# Fitting a minibinder to an AMIN-like domain

Let's begin with a tyrosine. It sat on a strand of our target, the AMIN-like domain-containing (lipo)protein from Nocardioides, and side chains from a 64-residue minibinder gathered around its ring.

Here was the target: MTAGCALLLLAGCGADRGREPAAGDRGTPAQSSEQEDGPSTSSAEQSGPWDLVLTDVRLSRRRGGERIVLELDGTGVPGWSVAYTDVAVLDGSGETLDLRGDVVLDIYASGTVAPGAEGYRGGRRVVPAGAGRVTDLHVVGTFEGHTQVLAGIAGGQVPFRVRALGDPTRLVVDLGVDTTSP

And here was the starting binder: SVREYYEEELRRLEFNAYVHRLPDGSYYVKVHRLFRGVFLVFNVRLRNEREIEEFIEFLRRLVA

Predicted complex (target, then binder):
């Protein structure tokens, strides 16, 4: 069927389901449905009201990795679909985008609605300062209940993990070399 | 066009669909849909139209 990278959202064992405490992390983990994790894909169902609005996208660098944060306003718990892809395709227009980097991480948050005129306060494109694996971030926006962010990743695919946090509501994508993994 | 045909067929399955023909004659296909509370997303590279038809049949069975 597929000759290229095939990414499937299938039910399965989410090995990272109960692992919320990380040193230095803030916020109470948000309640979410069963989660599936892998080196190149992660997904989870949304729950609660379908009312989240993307307000900002941030990148921070940490010892051993990088963190992409989608800041959300609302009362729901976000779902997600995050996977590496060959082509950065913008939802809505269907146009392709040439991101800085060698591979593309396609980040979807679900449970979202389009921001109003004052809802989103960040930039459409976030160009990281300094060295790192995330070389480009493009905030595509919300289309039919799903919010897309595209990330350019230098040097090939890196493992990542995704989780929803509360207080405030956030979708967090952690990328980097995990020295605790063999 | 071939692209418009397959995008429409995928939309009949309630997917948002983006089909791009690549320079080597293969196709990049991105689809997504909310199905029973799950946001399904597929990004696939397919060699020819036969593979697109097989992918559509896979999706049809998945959401049946």
């Amino acid at each position: 069927m597929t000759a290229g990278c095939a990414l499937l959202l299938l039910a399965g064992c989410g090995a990272d389901r109960g692992r919320e405490p990380a040193a230095g992390d803030r916020g109470t983990p948000a309640q979410s449905s069963e989660q599936e994790d892998g080196p190149s894909t992660s997904s989870a169902e949304q729950s609660g009201p379908w009312d989240l609005v993307l307000t900002d996208v941030r990148l921070s660098r940490r010892r051993g990795g990088e963190r992409i944060v989608l800041e959300l306003d609302g009362t729901g718990v976000p779902g997600w679909s995050v996977a590496y892809t060959d082509v950065a395709v913008l939802d809505g227009s269907g146009e392709t985008l040439d991101l800085r980097g060698d591979v593309v991480l396609d980040i979807y948050a679900s449970g979202t609605v389009a921001p109003g005129a004052e809802g989103y306060r960040g930039g459409r494109r976030v160009v990281p300062a300094g060295a790192g694996r995330v070389t480009d971030l493009h905030v595509v926006g919300t289309f039919e209940g799903h919010t897309q962010v595209l990330a350019g990743i230098a040097g090939g695919q890196v493992p990542f993990r995704v989780r929803a946090l509360g207080d405030p509501t956030r979708l967090v994508v952690d990328l980097g070399v995990d020295t605790t993994s063999p | 066009s071939v692209r418009e045909y397959y995008e429409e067929e995928l939309r009949r399955l309630e997917f948002n669909a983006y089909v791009h023909r690549l320079p080597d004659g293969s196709y990049y296909v991105k689809v997504h849909r909310l199905f029973r509370g799950v946001f399904l997303v597929f990004n696939v590279r397919l060699r020819n139209e036969r593979e697109i038809e097989e992918f559509i049949e896979f999706l049809r069975r998945l959401v049946a």

Every structure and binding outcome here was predicted from a modeled interface, not measured.

That tyrosine was the target's Tyr108, and the binder met it and its surroundings with three strands. At each step, a script made one or more swaps in the best design so far, which I'll call the baseline.

## 1. Val38Arg

We started on the binder's third strand, where Val38, resting against the target's Glu45, became arginine. The Val38Arg variant was predicted to be a stronger binder than the baseline, and took its place.

Arginine kept the packing and added a salt bridge to Glu45. A polar side chain probably suited this acidic neighborhood better than a hydrophobic one.

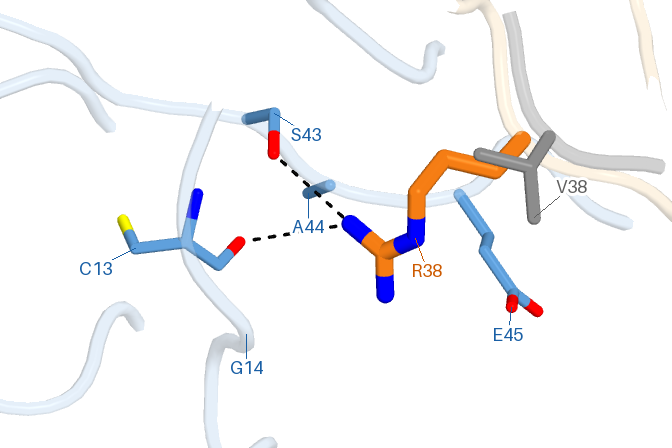
Val38Arg, with the old side chain in gray, the new in orange, and target residues including Ser43, Ala44 and Glu45 in blue. Throughout, dashed lines are the polar contacts of just the one model drawn; the text counts only contacts that most of the models share.

## 2. Phe42Tyr

Farther along that strand, Phe42 touched the target's Leu7. The binder with Phe42Tyr came out as a comparable hit in the prediction, so the baseline stood.

The pose shifted, and tyrosine found no lasting partner. Apparently the Leu7 contact was worth little.

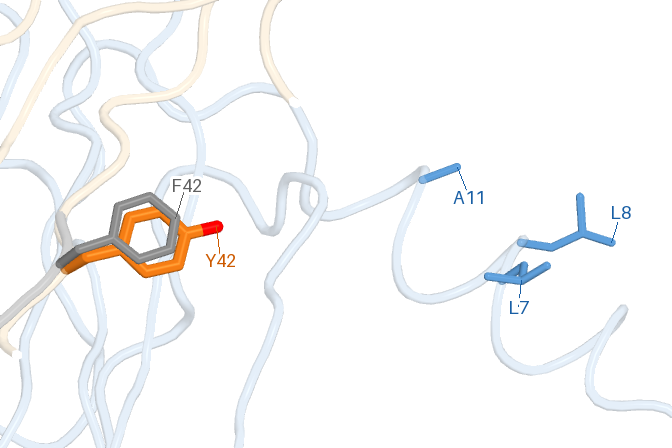
Phe42Tyr beside the target's Leu7, Leu8 and Ala11.

## 3. Leu34Phe

On the binder's second strand, Leu34 leaned on the target's Trp50. The Leu34Phe variant showed improved predicted binding and became the baseline.

In a shifted pose, the ring kept Trp50 and reached the target's Ser110, Gly145 and His146. The backbone of binder Gly37 gained a hydrogen bond to target Gln46, and binder Phe39 met Ser110. The broader, flatter side chain likely filled this patch more fully.

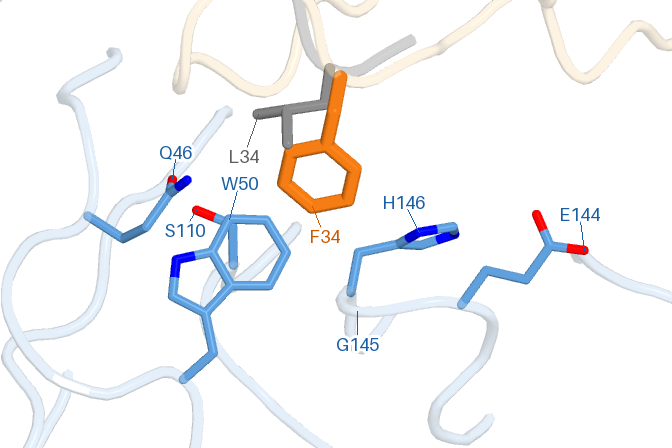
Leu34Phe among the target's Trp50, Ser110, Gly145 and His146.

## 4. Arg45His and Phe55Met

The binder's Arg45, on strand three, formed a salt bridge with the target's Asp86, while Phe55, in its second helix, had no regular contact with the target. The variant with Arg45His and Phe55Met was predicted to be a far weaker binder than the baseline, and was dropped.

Histidine offered Asp86 a hydrogen bond instead. Since histidine is mostly neutral, the lost charge pairing may have hurt, but methionine could also have disturbed the binder's own packing.

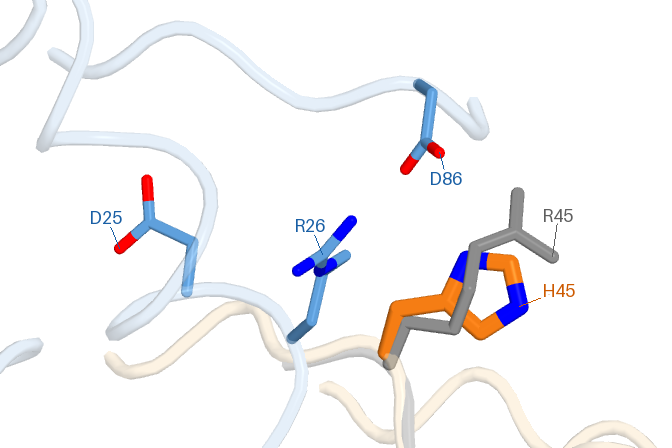
Arg45His near the target's Asp25, Arg26 and Asp86, with the old binder laid onto the new pose.

## 5. Arg38Lys

By now the binder's Arg38 hydrogen-bonded to the target's Ser43 and lay against Ala44 and Glu45. With Arg38Lys, the binder was a comparable predicted hit, and arginine stayed.

Lysine touched the target's Leu8 and Glu45 without that hydrogen bond, suggesting that arginine's particular tip was dispensable.

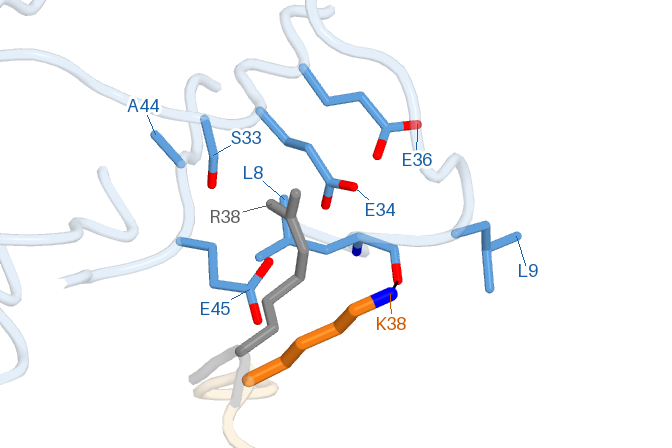
Arg38Lys with the target's Leu8, Ala44 and Glu45.

## 6. Phe34Asn

The binder's Phe34 lay across the target's Trp50, Ser110, Gly145 and His146. The Phe34Asn variant showed reduced binding in the model and was set aside.

Asparagine made a hydrogen bond to His146, but the ring's packing was gone, the pose moved, and binder Gly37 let go of target Gln46. A small polar group seemed a poor substitute for a broad nonpolar surface.

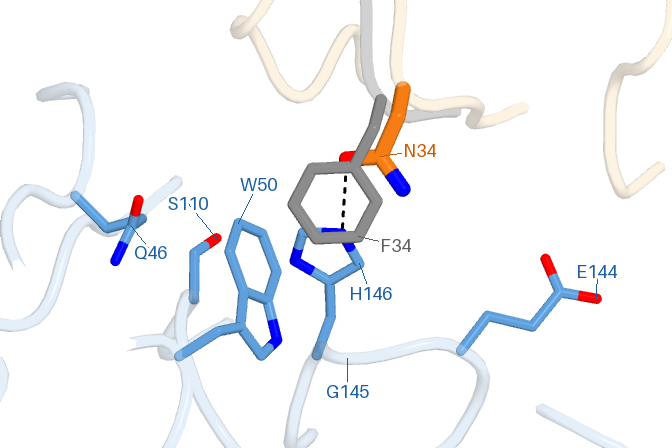
Phe34Asn facing the target's Gln46, Trp50, Ser110 and His146.

## 7. Tyr28His and Asn43Gln

Tyr28, on the binder's second strand, hydrogen-bonded to the target's Thr85 and covered Val87 and Val89. Asn43, on its third strand, rested on Thr85. The variant with Tyr28His and Asn43Gln was computed to be a stronger binder, and both swaps entered the baseline.

Histidine kept only Val87, but glutamine made hydrogen bonds to the target's Thr85 and Asp106. Its extra methylene plausibly brought the amide within reach, although we can't credit either swap alone.

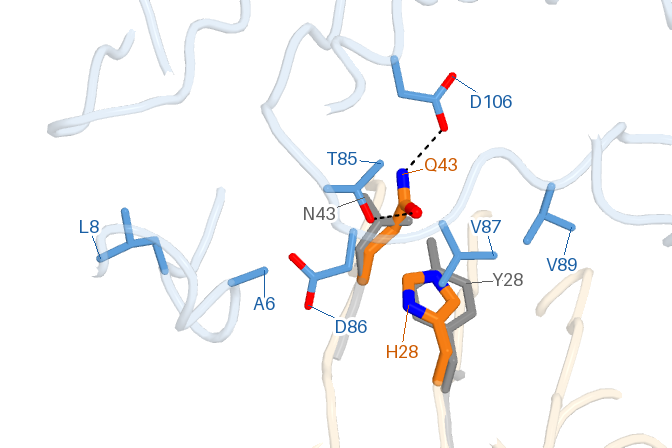
Tyr28His and Asn43Gln around the target's Thr85, Val87, Val89 and Asp106.

## 8. Gln43Leu

Next, the binder's Gln43, with its bonds to the target's Thr85 and Asp106, became leucine. The prediction made this a far weaker hit than the baseline, so glutamine remained.

The binder shifted, and leucine only grazed those residues and a few neighbors. It has similar bulk but no side-chain hydrogen bonding, which probably explained the loss.

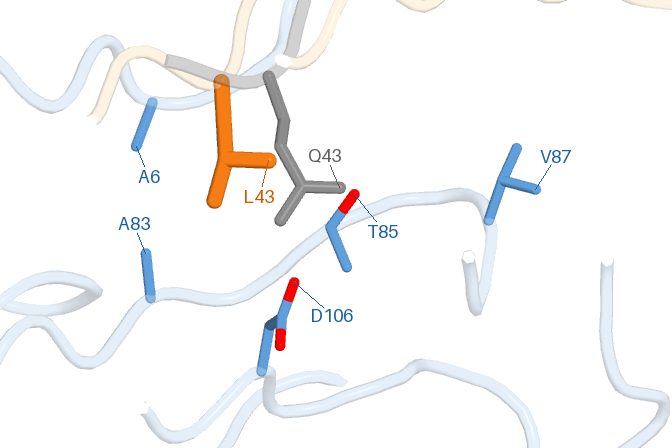
Gln43Leu near the target's Ala83, Thr85 and Asp106.

## 9. Leu40Tyr and Phe42Ile

On the binder's third strand, Leu40 touched the target's Leu10, while Phe42 no longer had a consistent partner. The variant with Leu40Tyr and Phe42Ile showed reduced predicted binding and wasn't kept.

Tyrosine lost Leu10, isoleucine picked up target Leu9, and binder Phe34 slipped off target Gly145. Perhaps the leucine pairing was worth more than its replacement, but the swaps weren't tried separately.

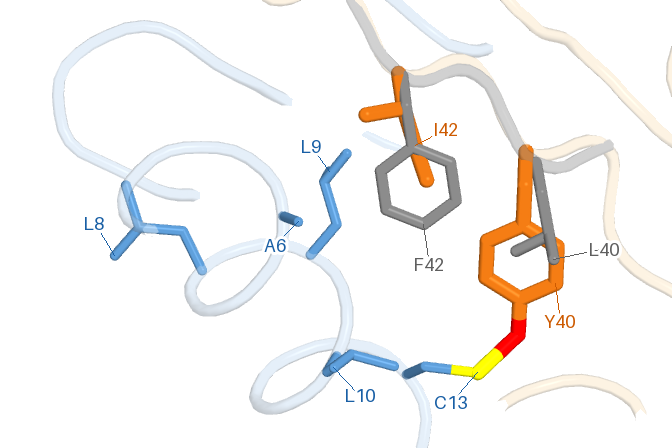
Leu40Tyr and Phe42Ile alongside the target's Leu8, Leu9 and Leu10.

## 10. Tyr18Lys and Arg38Met

Tyr18, on the binder's first strand, lay over a target loop at Val89, Asp91 and Gly94, hydrogen-bonding to the backbone of Gly92. Binder Arg38 still met the target's Ser43, Ala44 and Glu45, and now bonded to its Glu34 backbone too. The variant with Tyr18Lys and Arg38Met was predicted to be a much weaker binder, leaving the baseline in place.

The model couldn't place it reliably, so there were no new contacts to read. Losing the ring, the polar side chain at 38, or both could have been responsible.

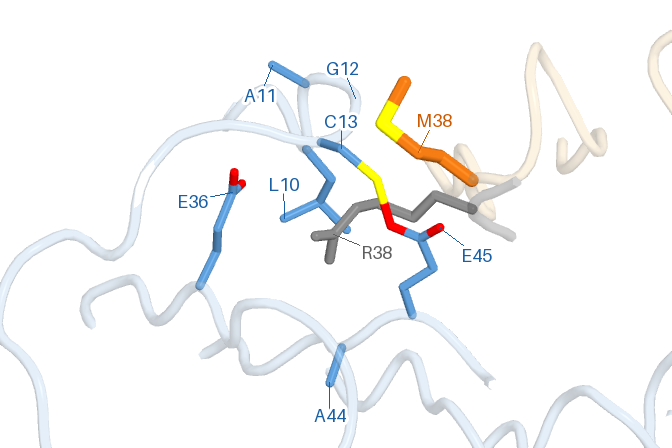
Arg38Met near the target's Glu36, Ala44 and Glu45, with the variant laid onto the earlier design's pose.

## 11. Lys30Asn and Gly37Glu

Lys30, on the binder's second strand, formed salt bridges with the target's Asp91 and Asp106, and hydrogen bonds with Tyr108 and the Val89 backbone. Gly37, in a binder loop, held target Gln46 through its own backbone. The binder with Lys30Asn and Gly37Glu was a far weaker computed hit, and was discarded.

Glutamate preserved the backbone bond, but asparagine lost the salt bridges and merely brushed Val89, Asp106 and Tyr108. Removing a long, positive side chain from between the aspartates was the likelier cause, though replacing a flexible glycine may have contributed.

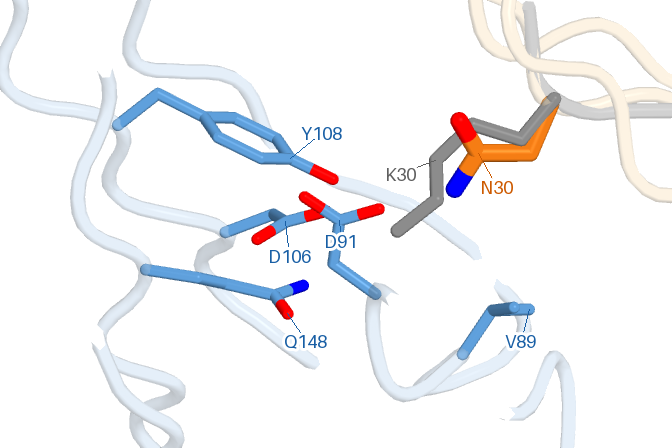
Lys30Asn among the target's Val89, Asp91, Asp106 and Tyr108.

## 12. Phe34Pro

We returned to the binder's Phe34, now against the target's Trp50, Ser110 and Gly145. The Phe34Pro variant showed reduced modeled binding, and phenylalanine stayed.

Proline made no sustained contact, the pose changed, and binder Gly37 lost its bond to target Gln46. As with asparagine, the missing ring probably mattered, and proline also tends to disrupt strands.

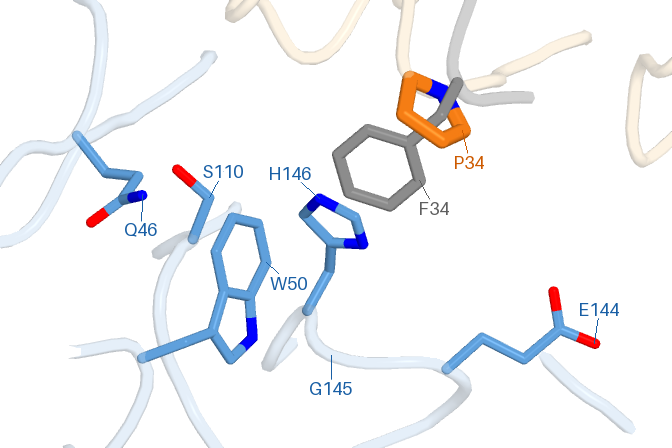
Phe34Pro opposite the target's Trp50, Ser110 and Gly145.

## 13. Phe39Leu

Phe39, on the binder's third strand, sat against the target's Tyr108 and His146. The Phe39Leu variant was about the same as the baseline in predicted binding, and wasn't adopted.

Leucine kept both partners, so hydrophobic bulk seemed sufficient here, even without an aromatic ring.

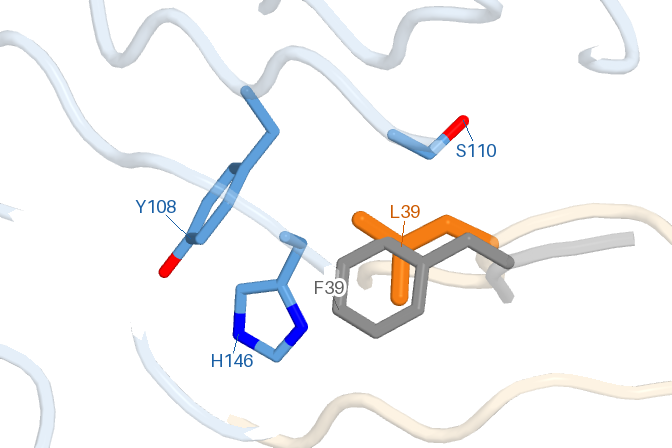
Phe39Leu beside the target's Tyr108, Ser110 and His146.

## 14. Gln43Phe

The binder's Gln43, still hydrogen-bonded to the target's Thr85 and Asp106, was swapped for phenylalanine. This binder was predicted to be a far weaker hit, and the baseline held.

No trustworthy pose emerged, so contacts couldn't explain the result. Taken with leucine, though, it suggested that this polar spot disfavored hydrophobic side chains.

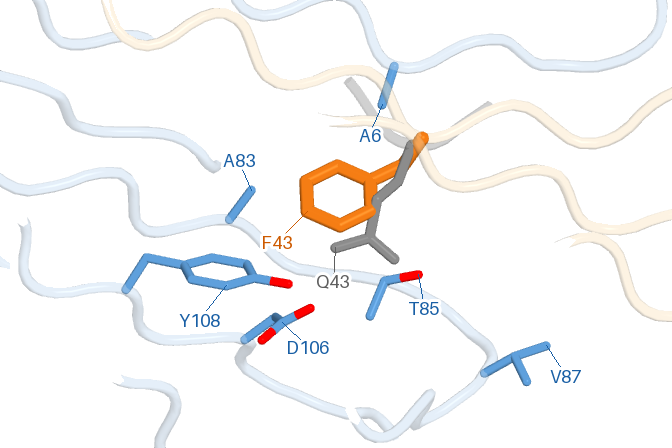
Gln43Phe with the target's Thr85, Asp106 and Tyr108.

## 15. Arg38Ser

The binder's Arg38 stretched among the target's Glu34, Ser43, Ala44 and Glu45. The Arg38Ser variant showed essentially unchanged predicted binding, so arginine was retained.

The pose shifted, and serine only skimmed Glu45. Think back to the first step: the gain over valine may have owed more to polarity than to the salt bridge, since neither length nor charge seemed necessary now.

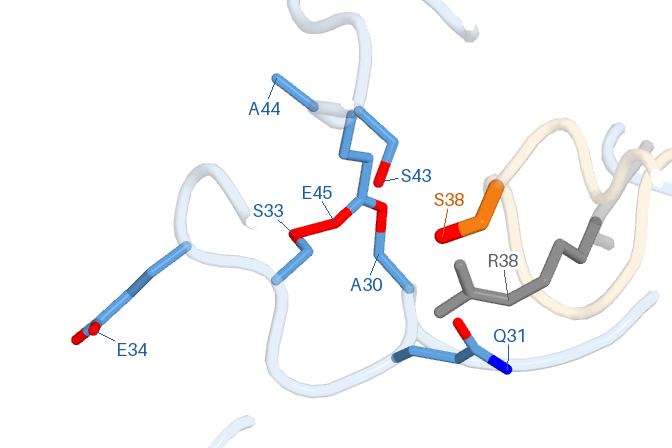
Arg38Ser near the target's Glu34, Ser43, Ala44 and Glu45.

## 16. Tyr18Arg and Phe42Met

The binder's Tyr18 covered the target loop around Asp91 and bonded to the Gly92 backbone, while its Phe42 had no stable target contact. The variant with Tyr18Arg and Phe42Met was predicted to be a far weaker binder than the baseline, and was left behind.

In an altered pose, arginine kept the target's Val89 and Gly94 but lost Asp91 and Gly92. Methionine found no steady partner. Suspicion fell on losing the tyrosine, although it was never swapped alone.

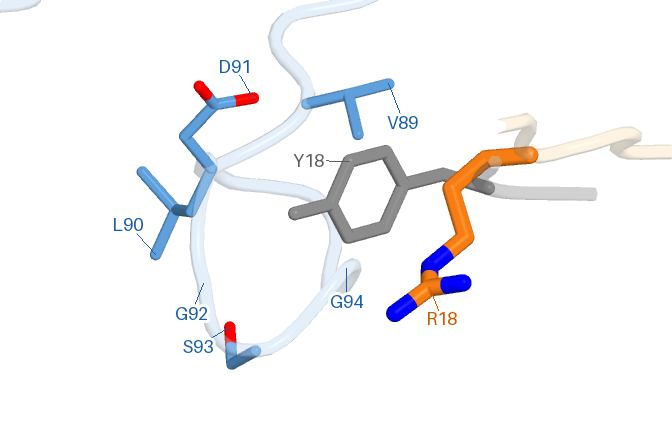
Tyr18Arg over the target's Val89, Asp91, Gly92 and Gly94.

## What the target asked of a binder

The best design carried Tyr28His, Leu34Phe, Val38Arg and Asn43Gln. Its interface was modeled with confidence, and its predicted binding was far better than at the start.

Here was its sequence: SVREYYEEELRRLEFNAYVHRLPDGSYHVKVHRFFRGRFLVFQVRLRNEREIEEFIEFLRRLVA

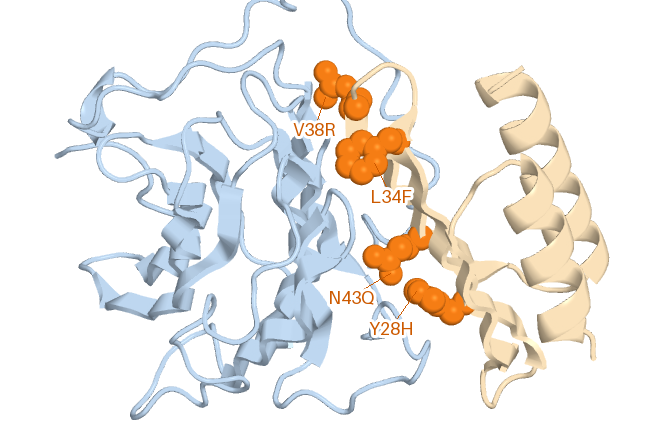
The whole final complex, with the target in pale blue, the binder in pale orange, and side chains changed from the start as orange spheres.

So what should you take home? Around the target's Tyr108, the predictions favored a polar network beside a patch of hydrophobic packing. In the network, binder Gln43 supplied an amide for target Thr85 and Asp106, and hydrophobic replacements were very costly. The predictions also favored keeping binder Lys30 between target Asp91 and Asp106, binder Arg45 by target Asp86, and binder Tyr18 on the target's Gly92 loop. That evidence came from paired swaps, as did the support for the binder's His28 and Leu40.

For packing, they favored an aromatic ring at binder position 34, against target Trp50, over leucine, asparagine or proline. At binder position 39, either phenylalanine or leucine served. Binder position 38 accepted polar side chains long or short, and position 42 seemed to contribute little.

To follow these predictions, keep the rings at binder positions 18 and 34, the positive charges at 30 and 45, and the glutamine at 43. Avoid shrinking those rings, neutralizing those charges, or putting a greasy side chain where the target offered hydrogen bonds.